The target is the VHS domain-containing protein from Cucujiformia.

Target sequence: MGLFGTSNDVVIADEVERATNENNVDDAWDQIIAVCDKAGKAAEEAKSYLRAIVKRLYNADPHIAIQAVTLLDACVKNSGRLFHVEVASREFENDFLKLQSKAHATVSKKLREALKRWAENEFKSDQQLNLIPSLYTKLKNSGVDFSSEMVS
Starting binder sequence: QKDASERISNFFELAKERFELFFKENGGKDKDFDTFLEPLVELLKESFSDESEEYIKRLEKFLKRYFKNEYKELKSQ

Computed backbone of the complex, before any changes:
């Protein structure tokens, strides 16, 4: 068994799983709010919450993974700079790229839509956060389509 | 609890609908974001008047940050 990671990591995983549970009919905003509050507290927490959210993005059930996109986006909007630093990392960049081929098509599309908005807003103009704008630019220049609906 | 989760989810769905109307009608230009936010915060306090002031303050803080950043994102497009 080894250590189960820290006891904090187990609590964090459970919180994220409740916020993205398959049985949630609508987005579970009370649980999303709680995650956002905690994910912004410190760098260790931000990293642990982001990893837990990414794990849910990989879920084969699109209902779970779509809720994970909502949760991630809410944290980007509400959790602040300590969370943004973890998102603007090589680890997240690698997972984002893997999710483009591994995730359900709807999840991949929502992630691309979010990446565009983040690159143009929350992560713009901050040198420490430049991995996100750079990722967006690289994908756009490689031909990835970020227009969600209309080509015409 | 499940009842609390349902109440909050219903409120946020309403808030998102009101935000969409606000943005559509104003184009995000010259109309002050507070004209959307202030009535929504008042509705939050009324809808959750049975909750503690501390709980209401947490919801208010989150709601303000969430929609302020949503507004900034949409205006930049």
């Amino acid at each position: 068994m080894g250590l189960f990671g820290t006891s904090n990591d187990v609590v964090i995983a459970d919180e994220v799983e409740r916020a993205t549970n398959e049985n949630n009919v609508d987005d579970a905003w009370d649980q999303i709010i709680a995650v956002c509050d905690k994910a912004g507290k410190a760098a260790e927490e931000a990293k642990s919450y982001l990893r837990a959210i990414v794990k849910r993005l990989y879920n084969a059930d699109p209902h779970i993974a779509i809720q994970a996109v909502t949760l991630l986006d809410a944290c980007v909007k509400n959790s602040g700079r300590l969370f943004h630093v973890e998102v603007a990392s090589r680890e997240f960049e690698n997972d984002f790229l893997k999710l483009q081929s591994k995730a359900h098509a709807t999840v991949s599309k929502k992630l691309r839509e979010a990446l565009k908005r983040w690159a143009e807003n929350e992560f713009k103009s901050d040198q420490q956060l430049n991995l996100i704008p750079s990722l967006y630019t690289k994908l756009k220049n490689s031909g990835v389509d970020f227009s969600s609906e209309m080509v015409s | 609890q499940k009842d609390a989760s349902e109440r909050i989810s219903n409120f946020f769905e309403l808030a998102k609908e009101r935000f969409e109307l606000f943005f559509k009608e104003n184009g995000g230009k010259d109309k002050d974001f507070d004209t959307f936010l202030e009535p929504l915060v008042e509705l939050l306090k009324e809808s959750f008047s049975d909750e503690s002031e501390e709980y209401i303050k947490r919801l208010e803080k989150f709601l303000k940050r969430y929609f302020k950043n949503e507004y900034k994102e949409l205006k930049s497009q």

Every structure and every outcome here is computed, resting on a model's own scoring of the interface; nothing has been measured in a laboratory.

Mutant 1: positions 5, 65 and 76

Problem: The incumbent is the starting binder. Would you be so kind as to tell me whether S5E + R65H + S76A binds the target more tightly or more loosely than it does?

Solution: More loosely, unfortunately, and by a large predicted margin. The incumbent stays. In it, binder S5 on helix 1 hydrogen-bonds to target D30, while on helix 3 R65 reaches the backbone of target N78 and S76 hydrogen-bonds to target N121. The model cannot place the three new side chains with confidence. One likely contributor is A76, since alanine's side chain cannot hydrogen-bond to N121, but the edits came together and none can be singled out.

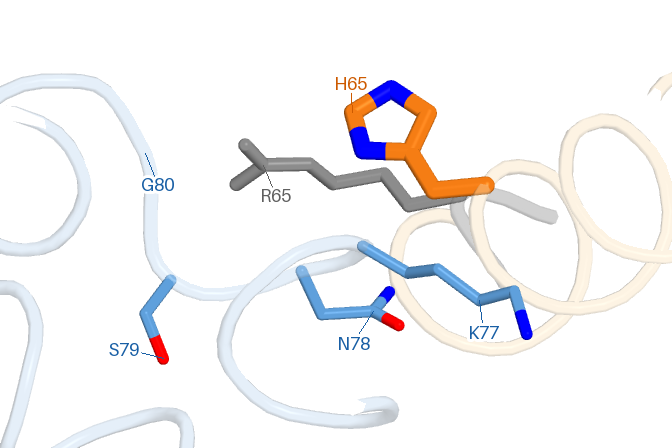
Close-up of R65H near target residues K77 and N78, with the old side chain gray, the new one orange and the target's residues blue. In every panel, a dashed line is a polar contact in that particular model; the discussion ignores those that don't recur across predictions.

Mutant 2: positions 8, 9 and 12

Problem: Rate I8V + S9N + F12V, all on binder helix 1, as positive, negative or null for affinity.

Solution: Positive, most likely, so all three edits are carried forward. I8 lies against target W29 and D30; V8 keeps only D30. V12 still rests on W29, as F12 did. S9 hydrogen-bonds to the backbone of target D27, whereas N9 does so to the backbones of W29 and D30 and also touches A28. Perhaps asparagine's longer polar side chain suits this stretch better, though the trio shares the credit.

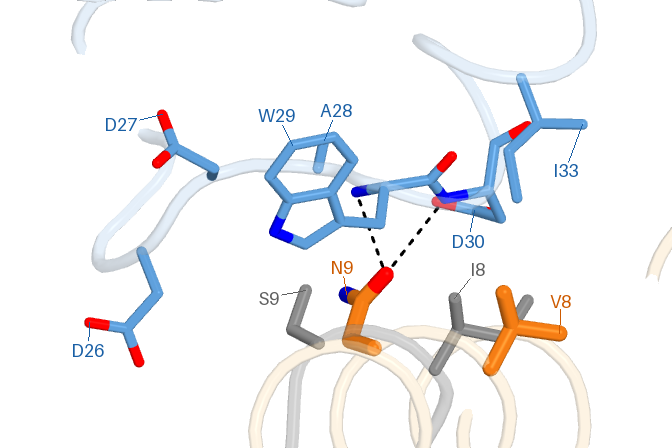
Close-up of S9N and I8V beside target residues A28, W29 and D30.

Mutant 3: positions 66, 70 and 73

Problem: Does Y66D + E70D + E73G, all on binder helix 3, compromise binding relative to the incumbent?

Solution: Yes, the prediction is that it compromises it badly, and the incumbent stands. There, Y66 packs against target W29, A74 and K77. E70 forms a salt bridge with K77, and E73 forms salt bridges with K77 and R117. None of the replacements is placed confidently. A plausible reason is that D66 offers a small charged group where an aromatic ring had lain against W29, but the other two edits may share the blame.

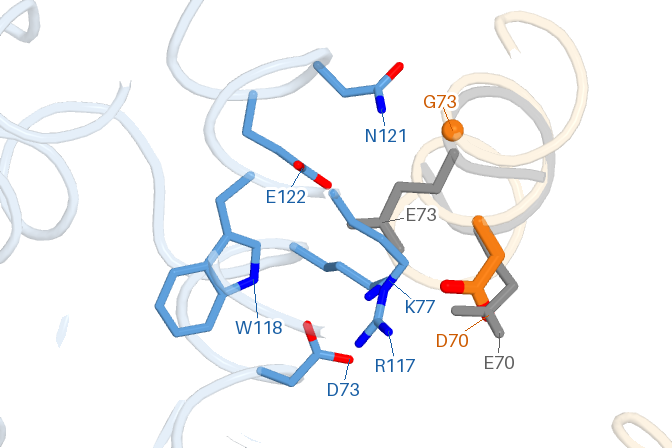
Close-up of E73G and E70D near target residues K77, R117 and N121, with the mutant laid onto the earlier design's pose.

Mutant 4: positions 8, 61 and 73

Problem: Would you be so kind as to tell me whether V8S + K61R + E73S makes the binder hold the target more tightly or more loosely than the incumbent does?

Solution: Far more loosely, by the model's reckoning; nothing is carried forward. There is a gain: K61, which hardly meets target N78, becomes R61 with a salt bridge to target D37. But S8 has only a glancing contact with D30, and S73 swaps E73's salt bridges to K77 and R117 for a hydrogen bond to N121. Binder residues K16, F62 and Y66 also lose packing on W29, C36 and A74 respectively. The small, polar S8 may be a poor stand-in for valine, though the edits cannot be separated.

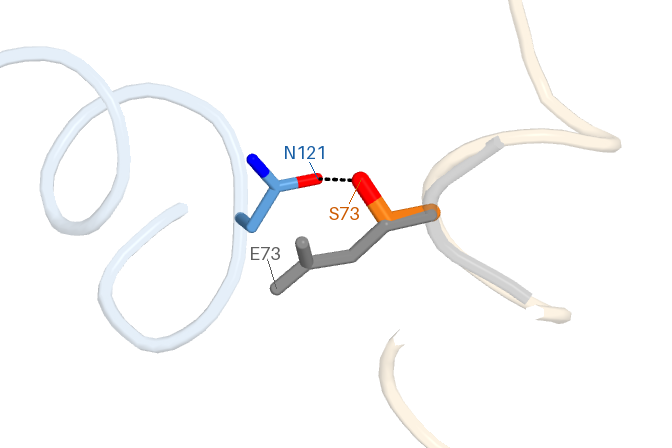
Close-up of E73S near target residue N121, with the old binder laid onto the new pose.

Mutant 5: positions 47 and 69

Problem: Rate S47E + N69S as positive, negative or null for affinity.

Solution: Positive, most likely, and both edits join the incumbent. Position 47, on binder helix 2, has no steady contact with the target before or after. On helix 3, N69 packs on target K77 and hydrogen-bonds to its backbone; S69 keeps the packing and loses the hydrogen bond. So the visible contacts do not explain the gain, and nothing here tells us which edit supplies it.

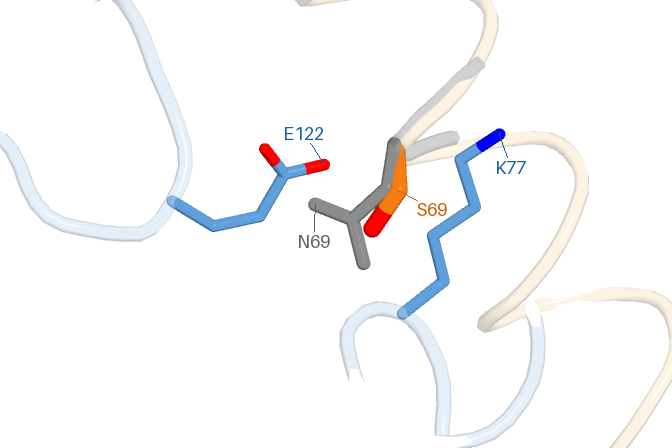
Close-up of N69S beside target residues K77 and E122.

Mutant 6: positions 58, 65 and 66

Problem: Does R58M + R65T + Y66F, all on helix 3, compromise binding relative to the incumbent?

Solution: Yes, it is predicted to compromise it, so the incumbent remains. R58 has a salt bridge with target D37; M58 merely packs on D37 and I33. T65 still hydrogen-bonds to N78 and packs on it. F66 still lies on W29 and K77 but gives up A74. Methionine carries no charge to pair with D37, which probably costs something, though this is one edit among three.

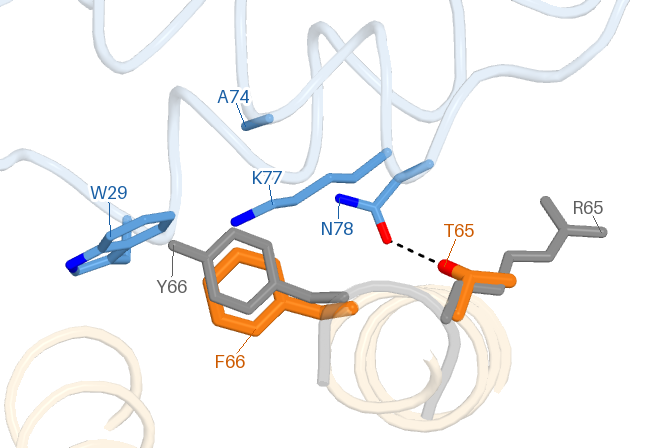
Close-up of Y66F and R65T beside target residues W29, K77 and N78.

Mutant 7: positions 62, 65 and 70

Problem: Would you be so kind as to tell me whether F62L + R65L + E70H binds more tightly or more loosely than the incumbent?

Solution: Much more loosely, the model expects, and the edits are dropped. In the incumbent, F62 packs on target W29, I33 and N78, R65 hydrogen-bonds to the backbone of N78, and E70 pairs with K77. No new side chain settles into a trustworthy position. One reasonable inference is that H70 lacks the negative charge that answers K77, but losing the aromatic ring at 62 could matter too.

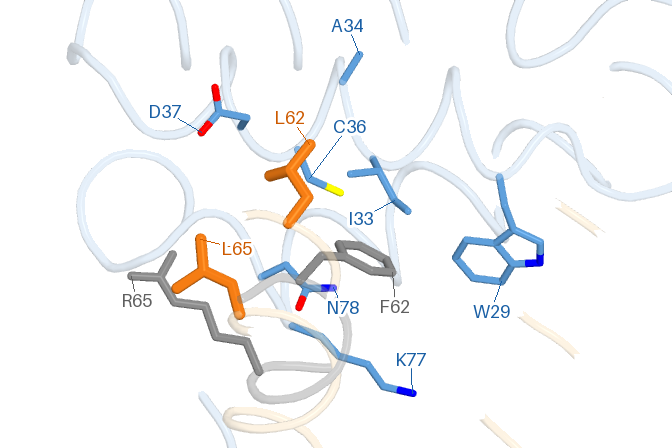
Close-up of F62L and R65L near target residues W29, I33 and N78.

Mutant 8: positions 12, 61 and 70

Problem: Rate V12K + K61S + E70D as positive, negative or null for affinity.

Solution: Negative, most likely, and strongly so; the incumbent holds. V12 on helix 1 rests against target W29, K61 on helix 3 hardly meets N78, and E70 forms its salt bridge with K77. The mutant's contacts cannot be read reliably. K12 probably suits the spot badly, because it puts a charged group where a small hydrophobic one had met an aromatic ring. D70 keeps the charge of E70 on a shorter side chain, and its share is unknown.

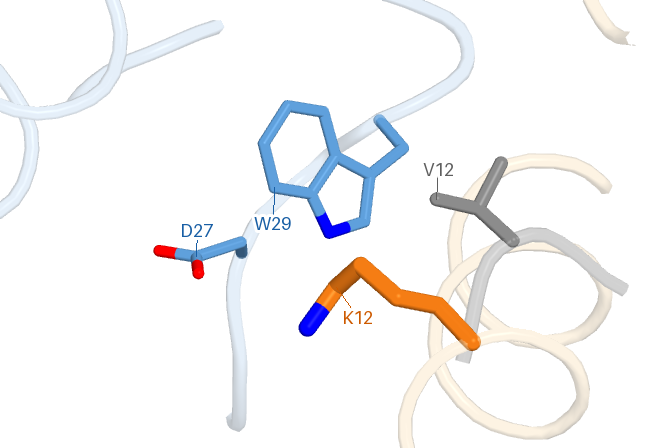
Close-up of V12K near target residues D27 and W29.

Mutant 9: positions 70 and 73

Problem: Does E70A + E73K compromise binding relative to the incumbent?

Solution: Yes, and the predicted loss is large; neither edit is kept. Both glutamates sit on helix 3 facing a basic patch of the target, E70 pairing with K77 and E73 with K77 and R117. They also lie near acidic D73, and E73 near E122, so their setting is mixed. The new contacts are not confidently modelled, but K73 would likely be repelled by K77 and R117, while A70 has no charge to offer K77.

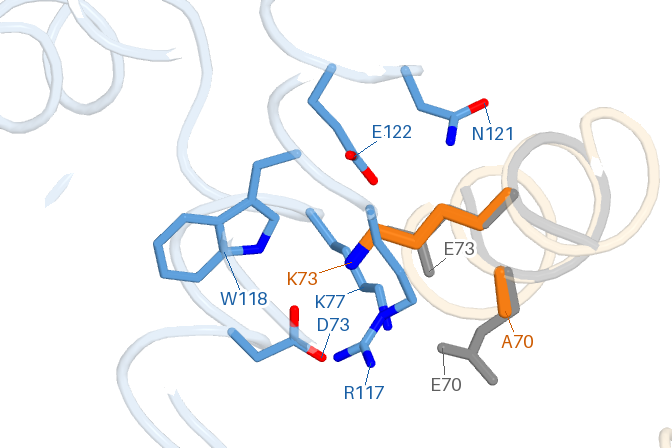
Close-up of E73K and E70A near target residues K77 and R117, with the mutant laid onto the earlier design's pose.

Mutant 10: positions 12, 58 and 66

Problem: Would you be so kind as to tell me whether V12S + R58K + Y66D binds more tightly or more loosely than the incumbent?

Solution: Far more loosely, according to the prediction, so the incumbent is unchanged. V12 and Y66 both pack on target W29, and R58 forms the salt bridge with D37. The model gives no dependable placement for their replacements. K58 preserves the positive charge, so the likelier trouble is around W29, where S12 and D66 both replace hydrophobic contact with polarity. That remains an inference, since all three changed at once.

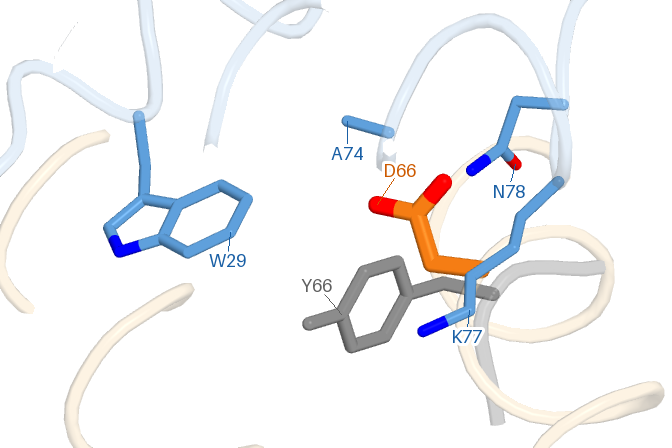
Close-up of Y66D near target residues W29, A74 and K77, with the mutant laid onto the earlier design's pose.

Mutant 11: positions 61, 65 and 69

Problem: Rate K61L + R65Q + S69D, again on helix 3, as positive, negative or null for affinity.

Solution: Negative, most likely, with a large predicted drop, and the edits are set aside. In the incumbent, K61 only grazes target N78, R65 hydrogen-bonds to its backbone, and S69 packs on K77. One might expect D69 to please K77, yet E70 already pairs with that lysine. With the new side chains so uncertainly placed, the contacts cannot say which edit does the harm.

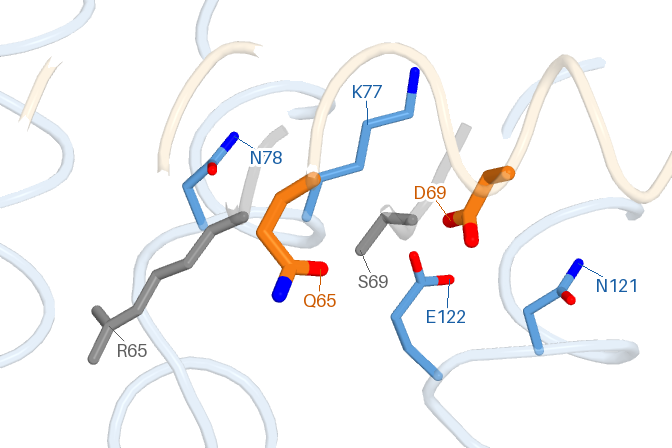
Close-up of R65Q and S69D near target residues K77, N78 and E122.

Mutant 12: positions 5, 9 and 69

Problem: Does S5D + N9W + S69E compromise binding relative to the incumbent?

Solution: Yes, severely, by prediction; the incumbent stays. S5 hydrogen-bonds to target D30, N9 hydrogen-bonds to the backbones of W29 and D30, and S69 packs on K77. The model is unsure where the new residues go. W9 is a plausible culprit, being far bulkier than the asparagine that fits there, but the two added acids may also contribute.

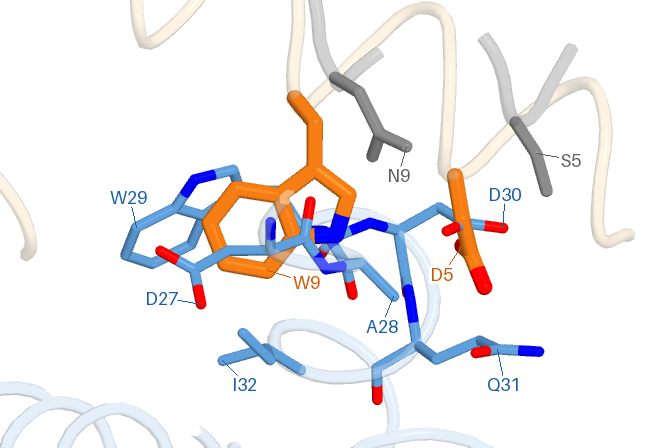
Close-up of N9W and S5D near target residues A28, W29 and D30, with the mutant laid onto the earlier design's pose.

Mutant 13: positions 72, 73 and 76

Problem: Would you be so kind as to tell me whether K72N + E73A + S76N, near the end of helix 3, binds more tightly or more loosely than the incumbent?

Solution: More tightly, the model predicts, and all three edits are carried forward. N72 touches target N121 only lightly, as K72 did, and N76 keeps the hydrogen bond to N121. A73 gives up the salt bridges to K77 and R117, retaining some packing on R117. Yet E73 also sat close to acidic D73 and E122, so shedding its charge may repay part of that loss. Unedited S69 gains a hydrogen bond to E122.

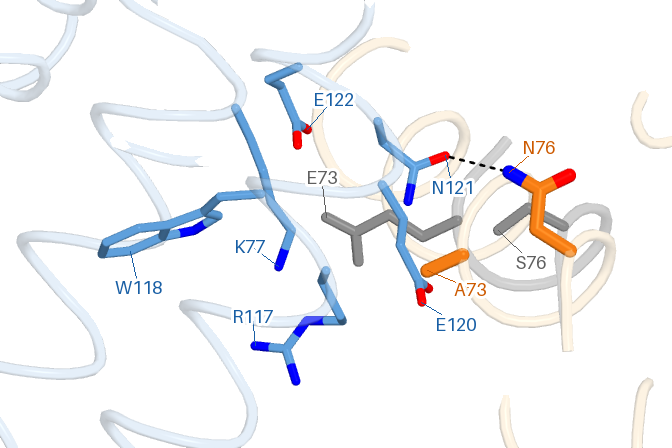
Close-up of E73A and S76N beside target residues R117, N121 and E122.

Mutant 14: positions 36 and 59

Problem: Rate F36L + L59V as positive, negative or null for affinity.

Solution: Negative, most likely, so the incumbent stays. Oddly, V59 on helix 3 packs on target I33, which L59 hardly reached. Position 36, on helix 2, has no steady target contact either way. Elsewhere S5 loses its hydrogen bond to D30 and E70 its packing on K77. Leucine is smaller than phenylalanine and not aromatic, so F36L may disturb the binder's own packing, but that is a guess.

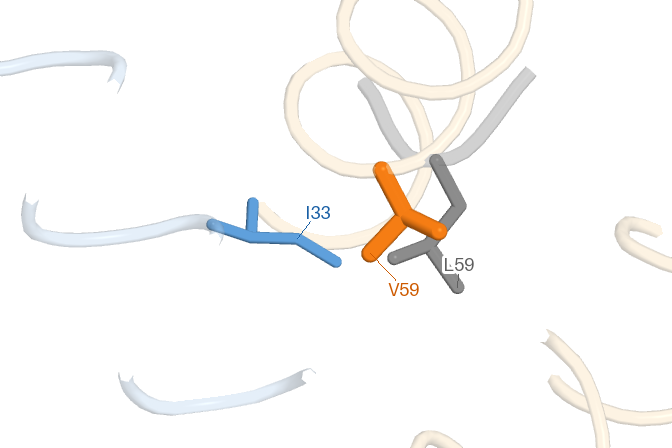
Close-up of L59V beside target residue I33.

Mutant 15: positions 14, 21 and 25

Problem: Does L14F + L21K + E25K, all on helix 1, compromise binding relative to the incumbent?

Solution: Yes, by a wide predicted margin, and none of it is kept. None of these positions steadily touches the target, before or after. The recorded change is indirect: E70 loses its packing on K77. If L21 helps hold the binder's helices together, a charged lysine there would be unwelcome, but the contacts alone do not settle the matter.

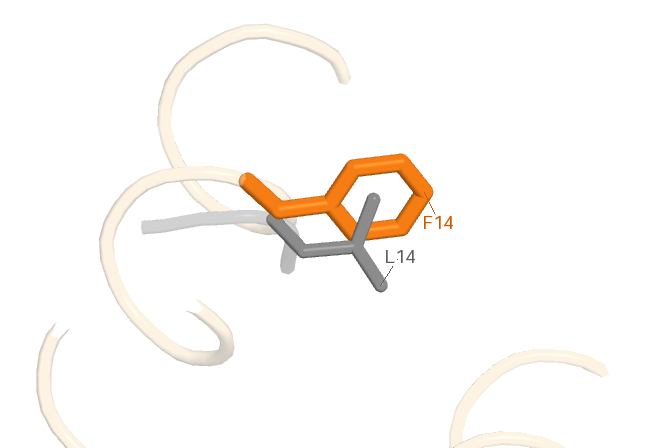
Close-up of L14F, with no target residue close enough to be drawn.

Mutant 16: positions 42, 65 and 74

Problem: Would you be so kind as to tell me whether E42K + R65N + L74A binds more tightly or more loosely than the incumbent?

Solution: Neither; it is expected to bind about as well, and the incumbent is retained. Positions 42 on helix 2 and 74 on helix 3 have no steady target contact. R65 hydrogen-bonds to the backbone of target N78, while the shorter N65 only brushes N78 and K77. Either that contact matters less than it appears, or another edit offsets its loss.

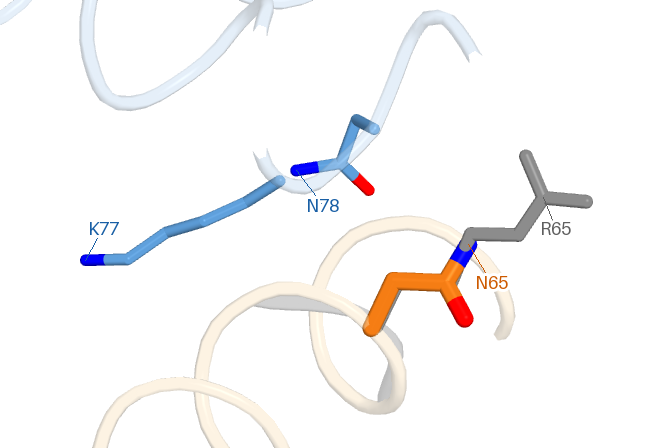
Close-up of R65N beside target residues K77 and N78.

Mutant 17: positions 10, 36 and 72

Problem: Rate N10A + F36L + N72E as positive, negative or null for affinity.

Solution: Negative, most likely, and heavily so; the incumbent stands. Positions 10 and 36 make no steady target contact, and E72 meets N121 as faintly as N72 did. Meanwhile V8 loses its packing on W29, and E70 its packing on K77. F36L has now appeared in two losing mutants, which again hints at a role inside the binder, though never in isolation.

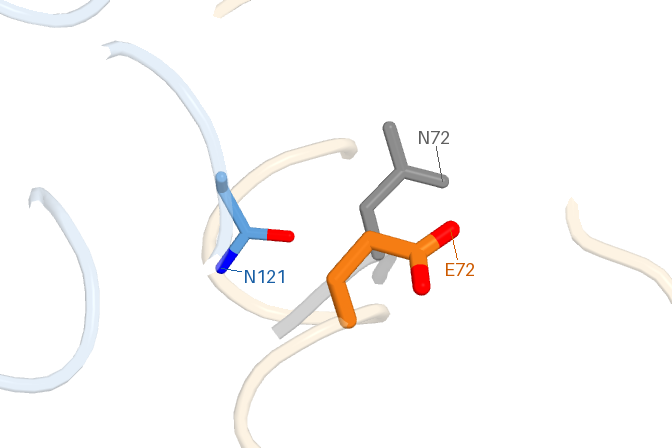
Close-up of N72E near target residue N121.

Mutant 18: positions 5, 10 and 55

Problem: Does S5E + N10K + Y55K compromise binding relative to the incumbent?

Solution: No, it is predicted to match it, and the incumbent is kept. E5 still packs on target D30, but trades S5's hydrogen bond for a nearby like charge. V8 also loses its packing on W29. Positions 10 on helix 1 and 55 on helix 3 have no steady target contact. The contacts suggest a loss that the outcome does not show, so something unseen may compensate.

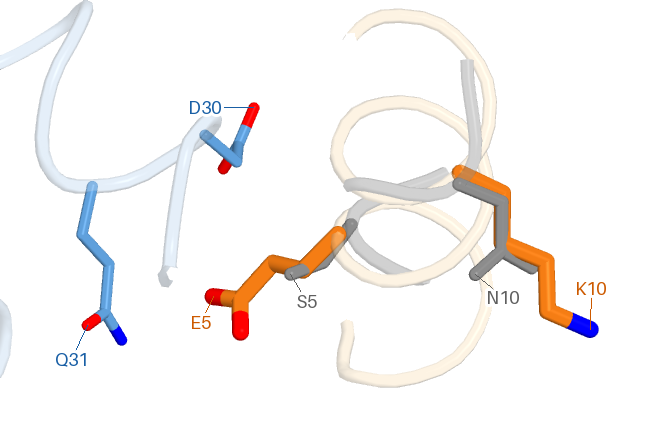
Close-up of S5E and N10K near target residues D30 and Q31.

What the target wants

The best design is the incumbent from mutant 13, carrying I8V + S9N + F12V + S47E + N69S + K72N + E73A + S76N. It is predicted to bind far better than the starting binder.

Final binder sequence: QKDASERVNNFVELAKERFELFFKENGGKDKDFDTFLEPLVELLKEEFSDESEEYIKRLEKFLKRYFKSEYNALKNQ

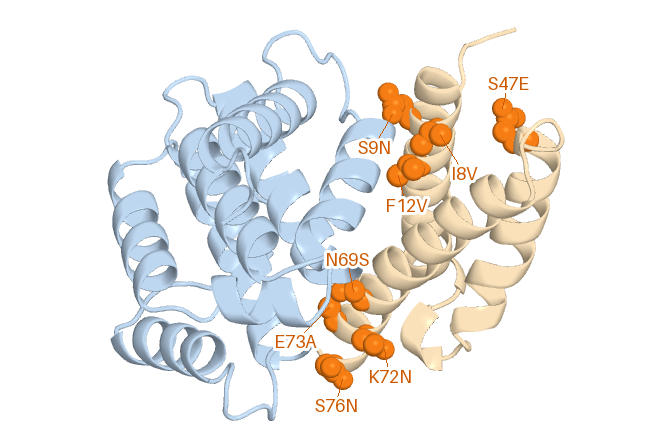
The whole final complex, with the target pale blue, the binder pale orange and the side chains that differ from the start shown as orange spheres.

So what do the predictions favor? First, a hydrophobic cradle for target W29: small aliphatic side chains at binder positions 8 and 12, and aromatic ones at 62 and 66. Serine or lysine at 12 and aspartate at 66 appear only in mutants that fall far behind. Position 9 favors asparagine, which reaches the backbones of W29 and D30; bulky tryptophan is best avoided.

Second, matched charge. Glutamate at 70 answers target K77, and every mutant that replaces it loses heavily, even with aspartate, though always alongside other edits. Arginine at 58 answers D37. Position 73 is subtler: alanine sits in a winning trio, while lysine, glycine and serine sit in losing ones.

Third, modest polar side chains at the edge. Serine at 69 and serine or asparagine at 76 serve well, whereas acids at 69 and alanine at 76 keep losing company. Positions 5 and 65 look more forgiving, since S5E and R65N each occur in a mutant that holds level, but other changes at 65 accompany losses.

Finally, respect residues that never touch the target. F36 is worth keeping, and L21 probably is too. Since most edits arrived in groups, treat each of these lessons as a strong hint to be tested alone.